# Editing a nanobody against an Acholeplasmataceae transcriptional repressor

The target, a transcriptional repressor from Acholeplasmataceae, or possibly one domain of it: MRMTKNRKIVLNLLKQAKKPLSAEDIANELIKDKIDLSTIYRSLDYFDDNNLLLRFHFNNKSYYILNSSNHHHYFVCTNCLSMHEIECYLKDTLEALKTKNNFTVTNHEINIYGLCDICSNL

The starting binder, a nanobody of 118 residues: EVQLVESGGGLVQAGGSLRLSCAASGSNISRNLLRWYRQAPGKQRELVASINVNGTKKYVDSVKGRFTISRDNAENTLYLQMNSLKPEDTAVYYCWDLIGGFGATEYWGQGTQVTVSS

Predicted structure:
Amino acid sequence: MRMTKNRKIVLNLLKQAKKPLSAEDIANELIKDKIDLSTIYRSLDYFDDNNLLLRFHFNNKSYYILNSSNHHHYFVCTNCLSMHEIECYLKDTLEALKTKNNFTVTNHEINIYGLCDICSNL
Amino acid sequence: EVQLVESGGGLVQAGGSLRLSCAASGSNISRNLLRWYRQAPGKQRELVASINVNGTKKYVDSVKGRFTISRDNAENTLYLQMNSLKPEDTAVYYCWDLIGGFGATEYWGQGTQVTVSS
């Protein structure tokens, strides 16, 4: 894995982040490092290509966090960005695709967006 | 770690204005759900205003049109502009910050007193 100076800076920010960040959030944190938005998108694409990231998309905005658990099923609160791991509820469907349709599944993801308990009780 | 320090409270006449500030450290508030709560003597703490991770603002009906929540990303500071103050607004006002992600964590400031005299 090739790590440029700018890639190291972006990765270190993501390592310290406790929650998902948009590309604009990352750019604002790195103003003093003079790393522009296009460099940040290239760095995020590189990390995503190396399976280092979770990506969430809602309200026309993408958010990124390091994938330390290699888990791909989440509930994400759109009000506060809390993340909750959820079970895969597609086991029967995936088996049916194989047995009934003769499809080969190479990947799947489940991201559910809504309001968590804190934000639902507003 | 995460610290929230409120300021800007004080004594003001009814109809007057105050601007509360909440200076945050250890948390970048531009990406958090932020709220102002208040607690009057003998009453339960109540939500006043919120601004979410997308910048969407919400207010309790009793302050709509009079209070404005905002944040300054450069100063990492949350504000509550309070206009047309009423004696019923007298309370300790608390800043609240929720850091999302795994195991989302809430933090509270120590509060600032607002007293509105008639």

In the starting model, the nanobody's three binding loops gathered around the target's Asn79 to Met83, where a loop runs into a strand. CDR1 also reached Lys19 and a helix bearing Asp25 and Glu29, CDR2 reached Tyr63, and CDR3 reached Tyr74 and Ile118. Numbering is sequential along each chain and follows no antibody scheme.

Every structure and binding effect described here was computed, and none was measured. Each step edited the running best and was compared with it.

## CDR1 and the target's Cys80

Step 1 made the edit L33F at a leucine that rested against the target's Cys80. Predicted binding was greatly reduced, and no reliable binding pose emerged. The rigid phenyl ring was probably too bulky for the space beside the cysteine.

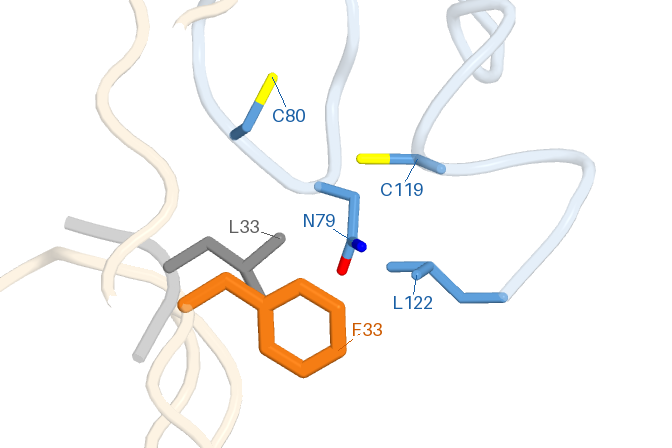
L33F near the target's Asn79, Cys80, Cys119 and Leu122, with the old side chain gray, the new one orange and target residues blue. Throughout, dashed lines are the polar contacts of just the one model drawn; the text goes by what most predictions agree on, which may be fewer bonds.

Step 2 paired N32E with R35A. Asn32 had hydrogen-bonded to the target's Lys19, while Arg35 only grazed Ile118, Cys119 and Leu122. Predicted binding was essentially unchanged, so the starting design stayed. Glu32 formed a salt bridge with Lys19 and touched Cys80 and Leu81, while Ala35 had no lasting partner. The binder's Asn54 gained a bond to the Thr78 backbone, but its Asn28 let go of Glu29 and its Val53 of Cys80. Gains and losses may have cancelled.

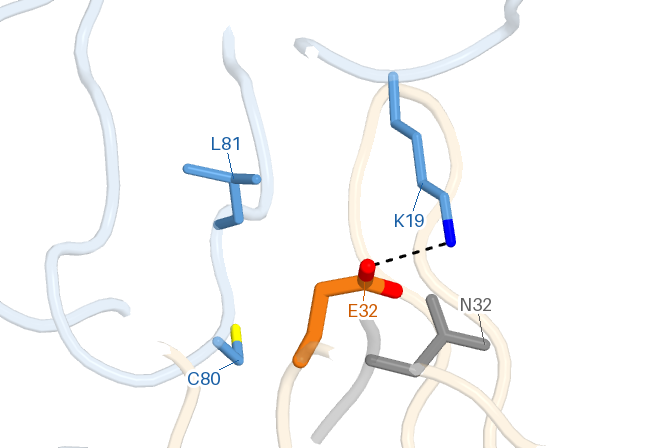
N32E beside the target's Lys19, Cys80 and Leu81.

## CDR3 and the flanks of the site

In step 3 the edits were N54Q and F102L. Asn54 had hydrogen-bonded to the target's Tyr63, and Phe102 had lain against Ile65, Tyr74 and Met83. Predicted binding improved, making this the running best. The longer Gln54 bonded to the target's Thr78 backbone, and Leu102 kept only the Met83 contact. Better reach or an easier hydrophobic fit could have helped, but this step did not separate them.

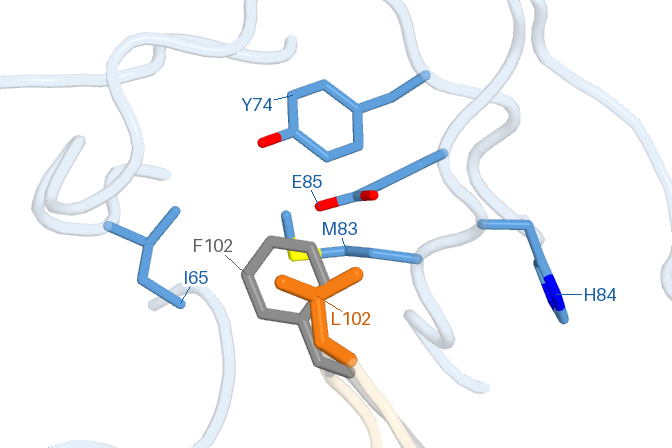
F102L among the target's Ile65, Tyr74, Met83 and Glu85.

G103F, in step 4, replaced a glycine that brushed the target's Met83. Predicted binding stayed about the same, and the edit was left behind. Phe103 found no steady partner, so its ring apparently had little to contribute. Elsewhere the binder's Leu47 met the target's Leu122, while Gln54 lost its bond to Thr78 and Ala104 its contact with Ser82.

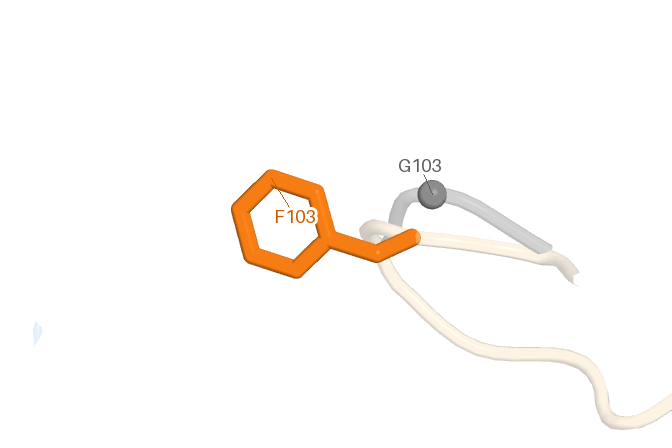
G103F, with no target residue near enough to draw.

Step 5 combined R31I and G103N. Arg31 had made a backbone hydrogen bond to the target's Lys19 and both packed and formed a salt bridge with Asp25, while Gly103 lightly touched Met83. Predicted binding was improved, and both edits were carried forward.

Ile31 kept the backbone bond and leaned on Lys19 and Asp25; Asn103 made no stable contact. The binder's Gln54 traded Thr78 for hydrogen bonds to Asn59 and Tyr63, and its Ala104 slipped off Ser82. Isoleucine may suit the greasy stem of the target's lysine, though neither edit was tested alone. The salt bridge, at least, appeared dispensable.

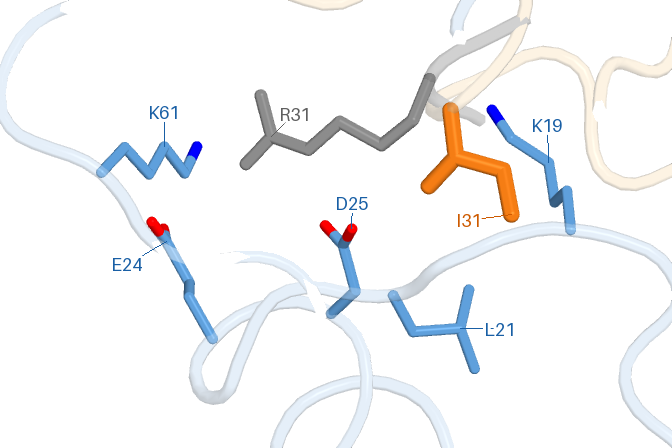
R31I near the target's Lys19, Leu21, Asp25 and Lys61.

Next, step 6 tried I31K with G100P. Ile31 had sat against the target's Lys19 and Asp25, and Gly100 had skimmed Lys18, Lys19 and Cys80 through Ser82. Predicted binding was sharply reduced. Lys31 restored a salt bridge to Asp25 but brought its positive charge close to the target's Lys61, while Pro100 pressed on Lys19 and Leu81. Charge repulsion, a loop stiffened by proline, or both could have been responsible.

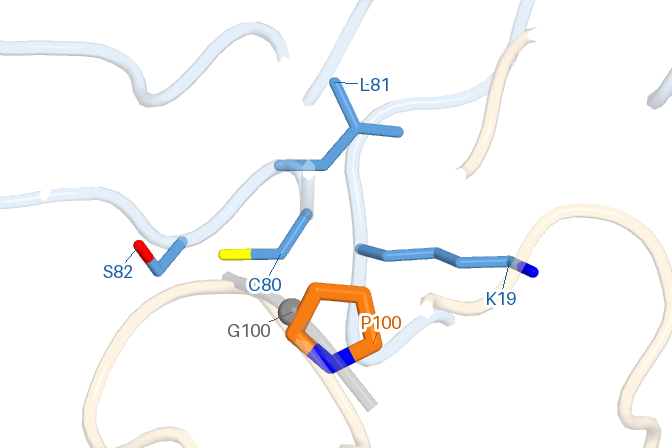
G100P beside the target's Lys19, Cys80, Leu81 and Ser82.

Step 7 introduced I31F and G101K. Ile31 had its contacts with the target's Lys19 and Asp25, and Gly101 had made backbone-to-backbone hydrogen bonds with Leu81 and Met83. Predicted binding was greatly reduced, with no dependable pose. Such pairing draws two chains close together, so a lysine may not have fitted, although the ring at 31 could also have interfered.

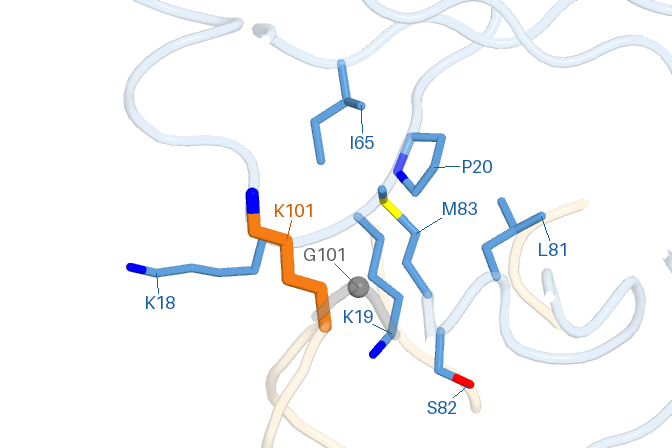
G101K near the target's Lys18, Lys19, Pro20 and Leu81 to Met83.

## CDR2 and the central loop and strand

The single edit of step 8 was V53S. Val53 had bonded backbone to backbone with the target's Asn79 and nestled against Asn79, Cys80 and Leu81. Predicted binding was reduced. Ser53 held no steady contact, and the neighbouring Gln54 lost its bond to the target's Asn59. Serine has the same backbone groups, which suggests that valine's hydrophobic branches had held them in position.

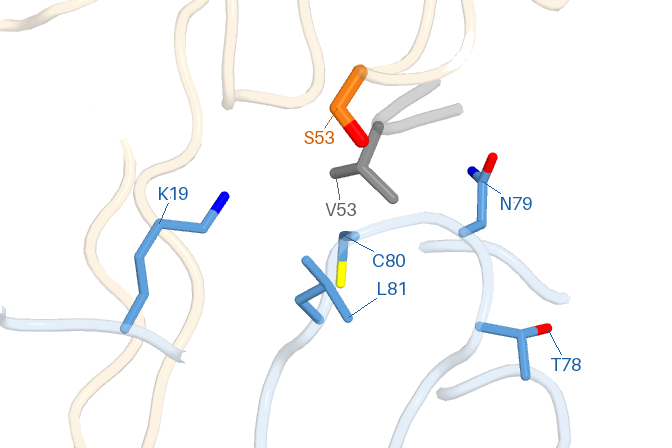
V53S near the target's Thr78, Asn79, Cys80 and Leu81.

Step 9 made N52Y and K58D together. Asn52 had packed and hydrogen-bonded with the target's Asn79, whereas Lys58 scarcely reached Leu122. The pair reduced predicted binding severely and left the pose uncertain. Replacing a small, bonded amide with a large ring seems the likelier cause, but the charge reversal at 58 cannot be excluded.

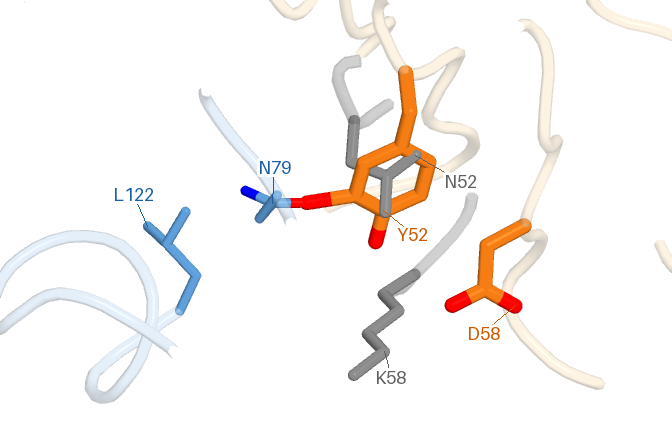
N52Y and K58D with the target's Asn79 and Leu122.

In step 10, G101M alone changed the glycine paired with the backbone of the target's Leu81 and Met83. Predicted binding was heavily reduced, and the complex could not be modelled with confidence. Methionine is flexible and uncharged, so the result suggested a lack of room, or a need for a backbone shape that glycine adopts most easily.

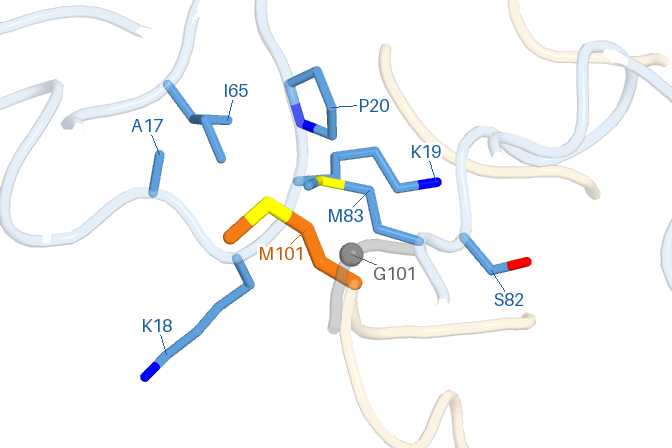
G101M near the target's Lys18, Pro20, Ile65, Ser82 and Met83.

Step 11 brought L33T and R35K. Leu33 had rested on the target's Cys80, and in this running best Arg35 hydrogen-bonded to the Ile118 backbone. Predicted binding was reduced by a wide margin, with no trustworthy pose. Threonine is shorter and more polar than leucine, and may have covered Cys80 poorly. Lysine might have missed arginine's bond, although removing Arg35 had been tolerated in step 2, when its contacts were faint.

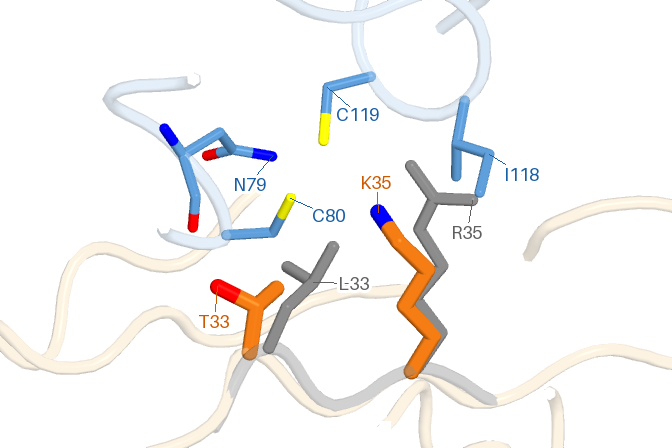
L33T and R35K, overlaid on the earlier design's pose, near the target's Asn79, Cys80, Ile118 and Cys119.

For step 12 the edits were N32K and N52S. Asn32 by then only brushed the target's Lys19, while Asn52 still bonded to Asn79. Predicted binding was greatly reduced, and no convincing pose was found. Lys32 may have repelled Lys19, which would fit the earlier tolerance of glutamate there. Serine may also have been too short to replace Asn52.

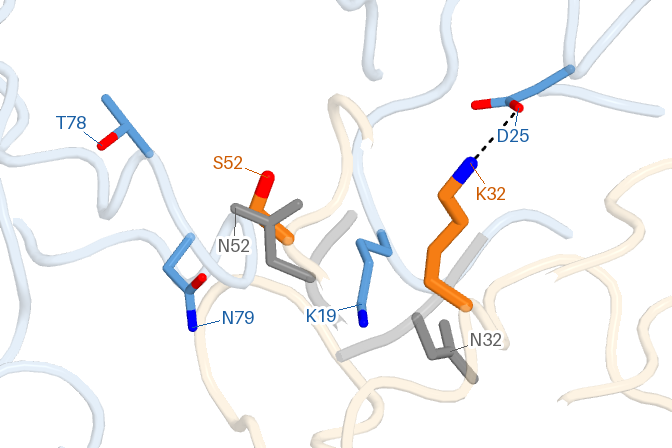
N52S and N32K near the target's Lys19, Asp25, Thr78 and Asn79.

## The Met83 patch and the centre of the site

Step 13, L102F, put back the original phenylalanine where leucine had been touching the target's Tyr74 and Met83. This reduced predicted binding. Phe102 kept those contacts and added Ile65, so the contacts alone did not explain the loss. The isolated edit did favor leucine here, suggesting that F102L had contributed in step 3.

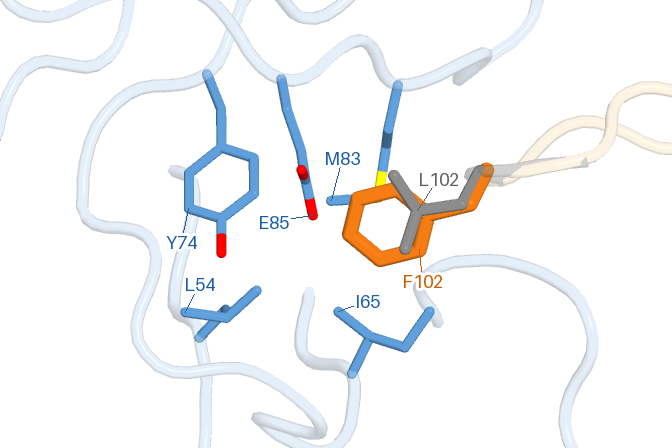
L102F among the target's Leu54, Ile65, Tyr74, Met83 and Glu85.

Step 14 joined L33F and V53S, altering the leucine on the target's Cys80 and the valine on Asn79 to Leu81. Predicted binding was strongly reduced, without a reliable pose. Each edit had been unfavorable alone, and shrinking one side chain apparently made no useful room for enlarging the other.

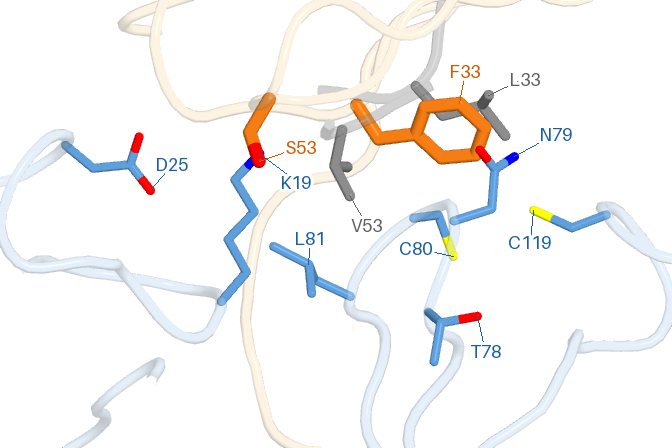
V53S and L33F around the target's Asn79, Cys80, Leu81 and Cys119.

L102W and A104S made up step 15. Leu102 had lain on the target's Tyr74 and Met83, and Ala104 had grazed Ser82. Predicted binding was reduced. Trp102 spread across the target's Leu54, Ile65, Tyr74, Met83 and Glu85, while Ser104 remained marginal. The serine's share is unknown, but as with phenylalanine, broader aromatic contact did not mean a better design, perhaps because rings sit awkwardly here.

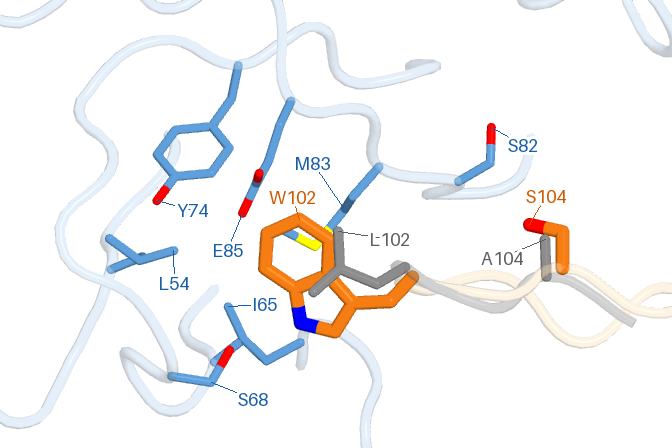
L102W and A104S near the target's Leu54, Ile65, Tyr74, Ser82, Met83 and Glu85.

Step 16 placed G101I at the glycine that bonded to the backbone of the target's Leu81 and Met83. Predicted binding was drastically reduced, and the model gave no firm pose. Charged, flexible and branched replacements had now all fared alike, pointing to a position with little tolerance for a side chain.

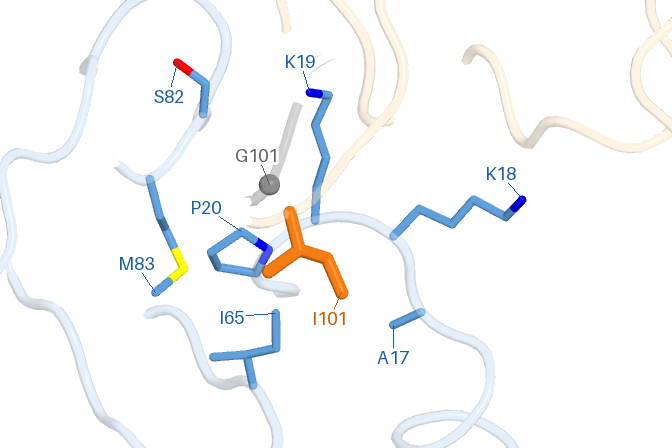
G101I near the target's Lys18, Pro20, Ile65, Ser82 and Met83.

## In and around CDR1

Step 17 made two conservative edits, N28D and L33I. Asn28 had hydrogen-bonded to the target's Glu29, and Leu33 had covered Cys80. Predicted binding was greatly reduced, again with no credible pose. Aspartate would set a negative charge against Glu29, and isoleucine branches nearer the backbone than leucine, which may spoil the fit. Either could account for the loss.

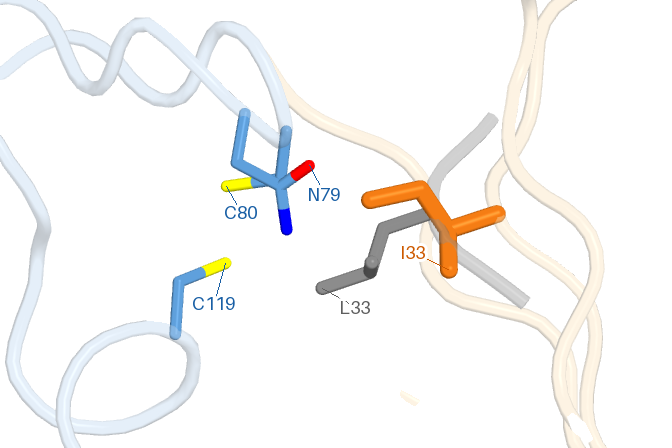
L33I near the target's Asn79, Cys80 and Cys119.

In step 18, L34N changed a leucine with no steady contact to the target. Predicted binding improved, and the variant became the running best. Asn34 had no steady contact either, so the interface offered no direct explanation. An indirect effect on its neighbours Leu33 and Arg35 is one possibility.

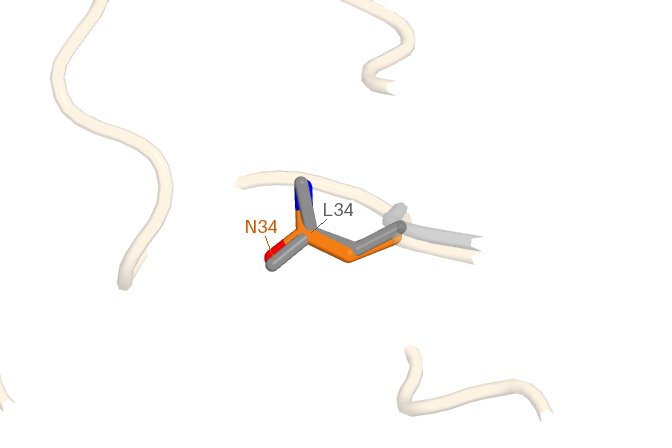
L34N, with no target residue close enough to appear.

## What this target wants

The design from step 18 was the best overall, carrying R31I, L34N, N54Q, F102L and G103N. Its predicted binding was greatly improved over the start, and its interface was modelled with confidence.

The final sequence: EVQLVESGGGLVQAGGSLRLSCAASGSNISINLNRWYRQAPGKQRELVASINVQGTKKYVDSVKGRFTISRDNAENTLYLQMNSLKPEDTAVYYCWDLIGGLNATEYWGQGTQVTVSS

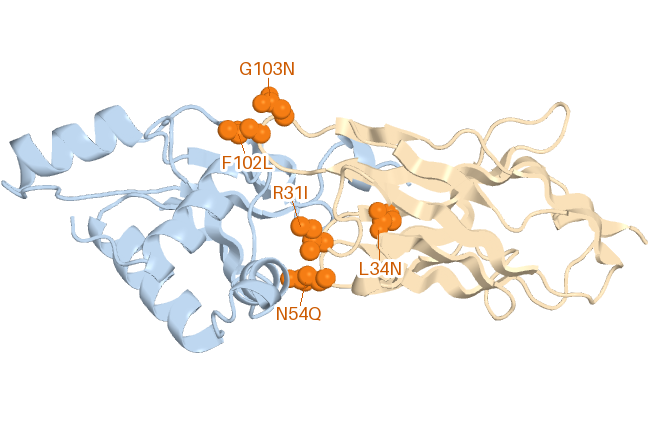
The whole final complex, with the target pale blue, the binder pale orange and side chains that differ from the start as orange spheres.

The predictions favor a close backbone fit along the target's Asn79 to Met83. In the binder, that means glycine at 101 to pair with Leu81 and Met83, hydrophobic valine at 53 against Asn79 to Leu81, and leucine at 33 on Cys80. Asn52, bonded to Asn79, also looks worth keeping, though it was only changed alongside other edits.

Around that centre, they favor medium-sized aliphatic side chains: Leu102 on the target's Tyr74, Met83 and Glu85 and, less certainly, Ile31 on Lys19 and Asp25. The best model also had the binder's Gln54 bonding to Asn59 and Tyr63, and its Arg35 bonding to the Ile118 backbone. Its Trp96 and Leu98 covered Ile118 and its Leu47 met Leu122, but these were never edited. Asparagine was preferred to leucine at 34 for reasons that remained unclear.

The predictions argue against side chains at 101, aromatic rings at 33 or 102, and serine at 53. Paired edits also counsel caution with proline at 100 and with like charges near the target's Lys19, Glu29 or Lys61. On this surface, an added salt bridge or a wider contact patch was no guarantee of better predicted binding.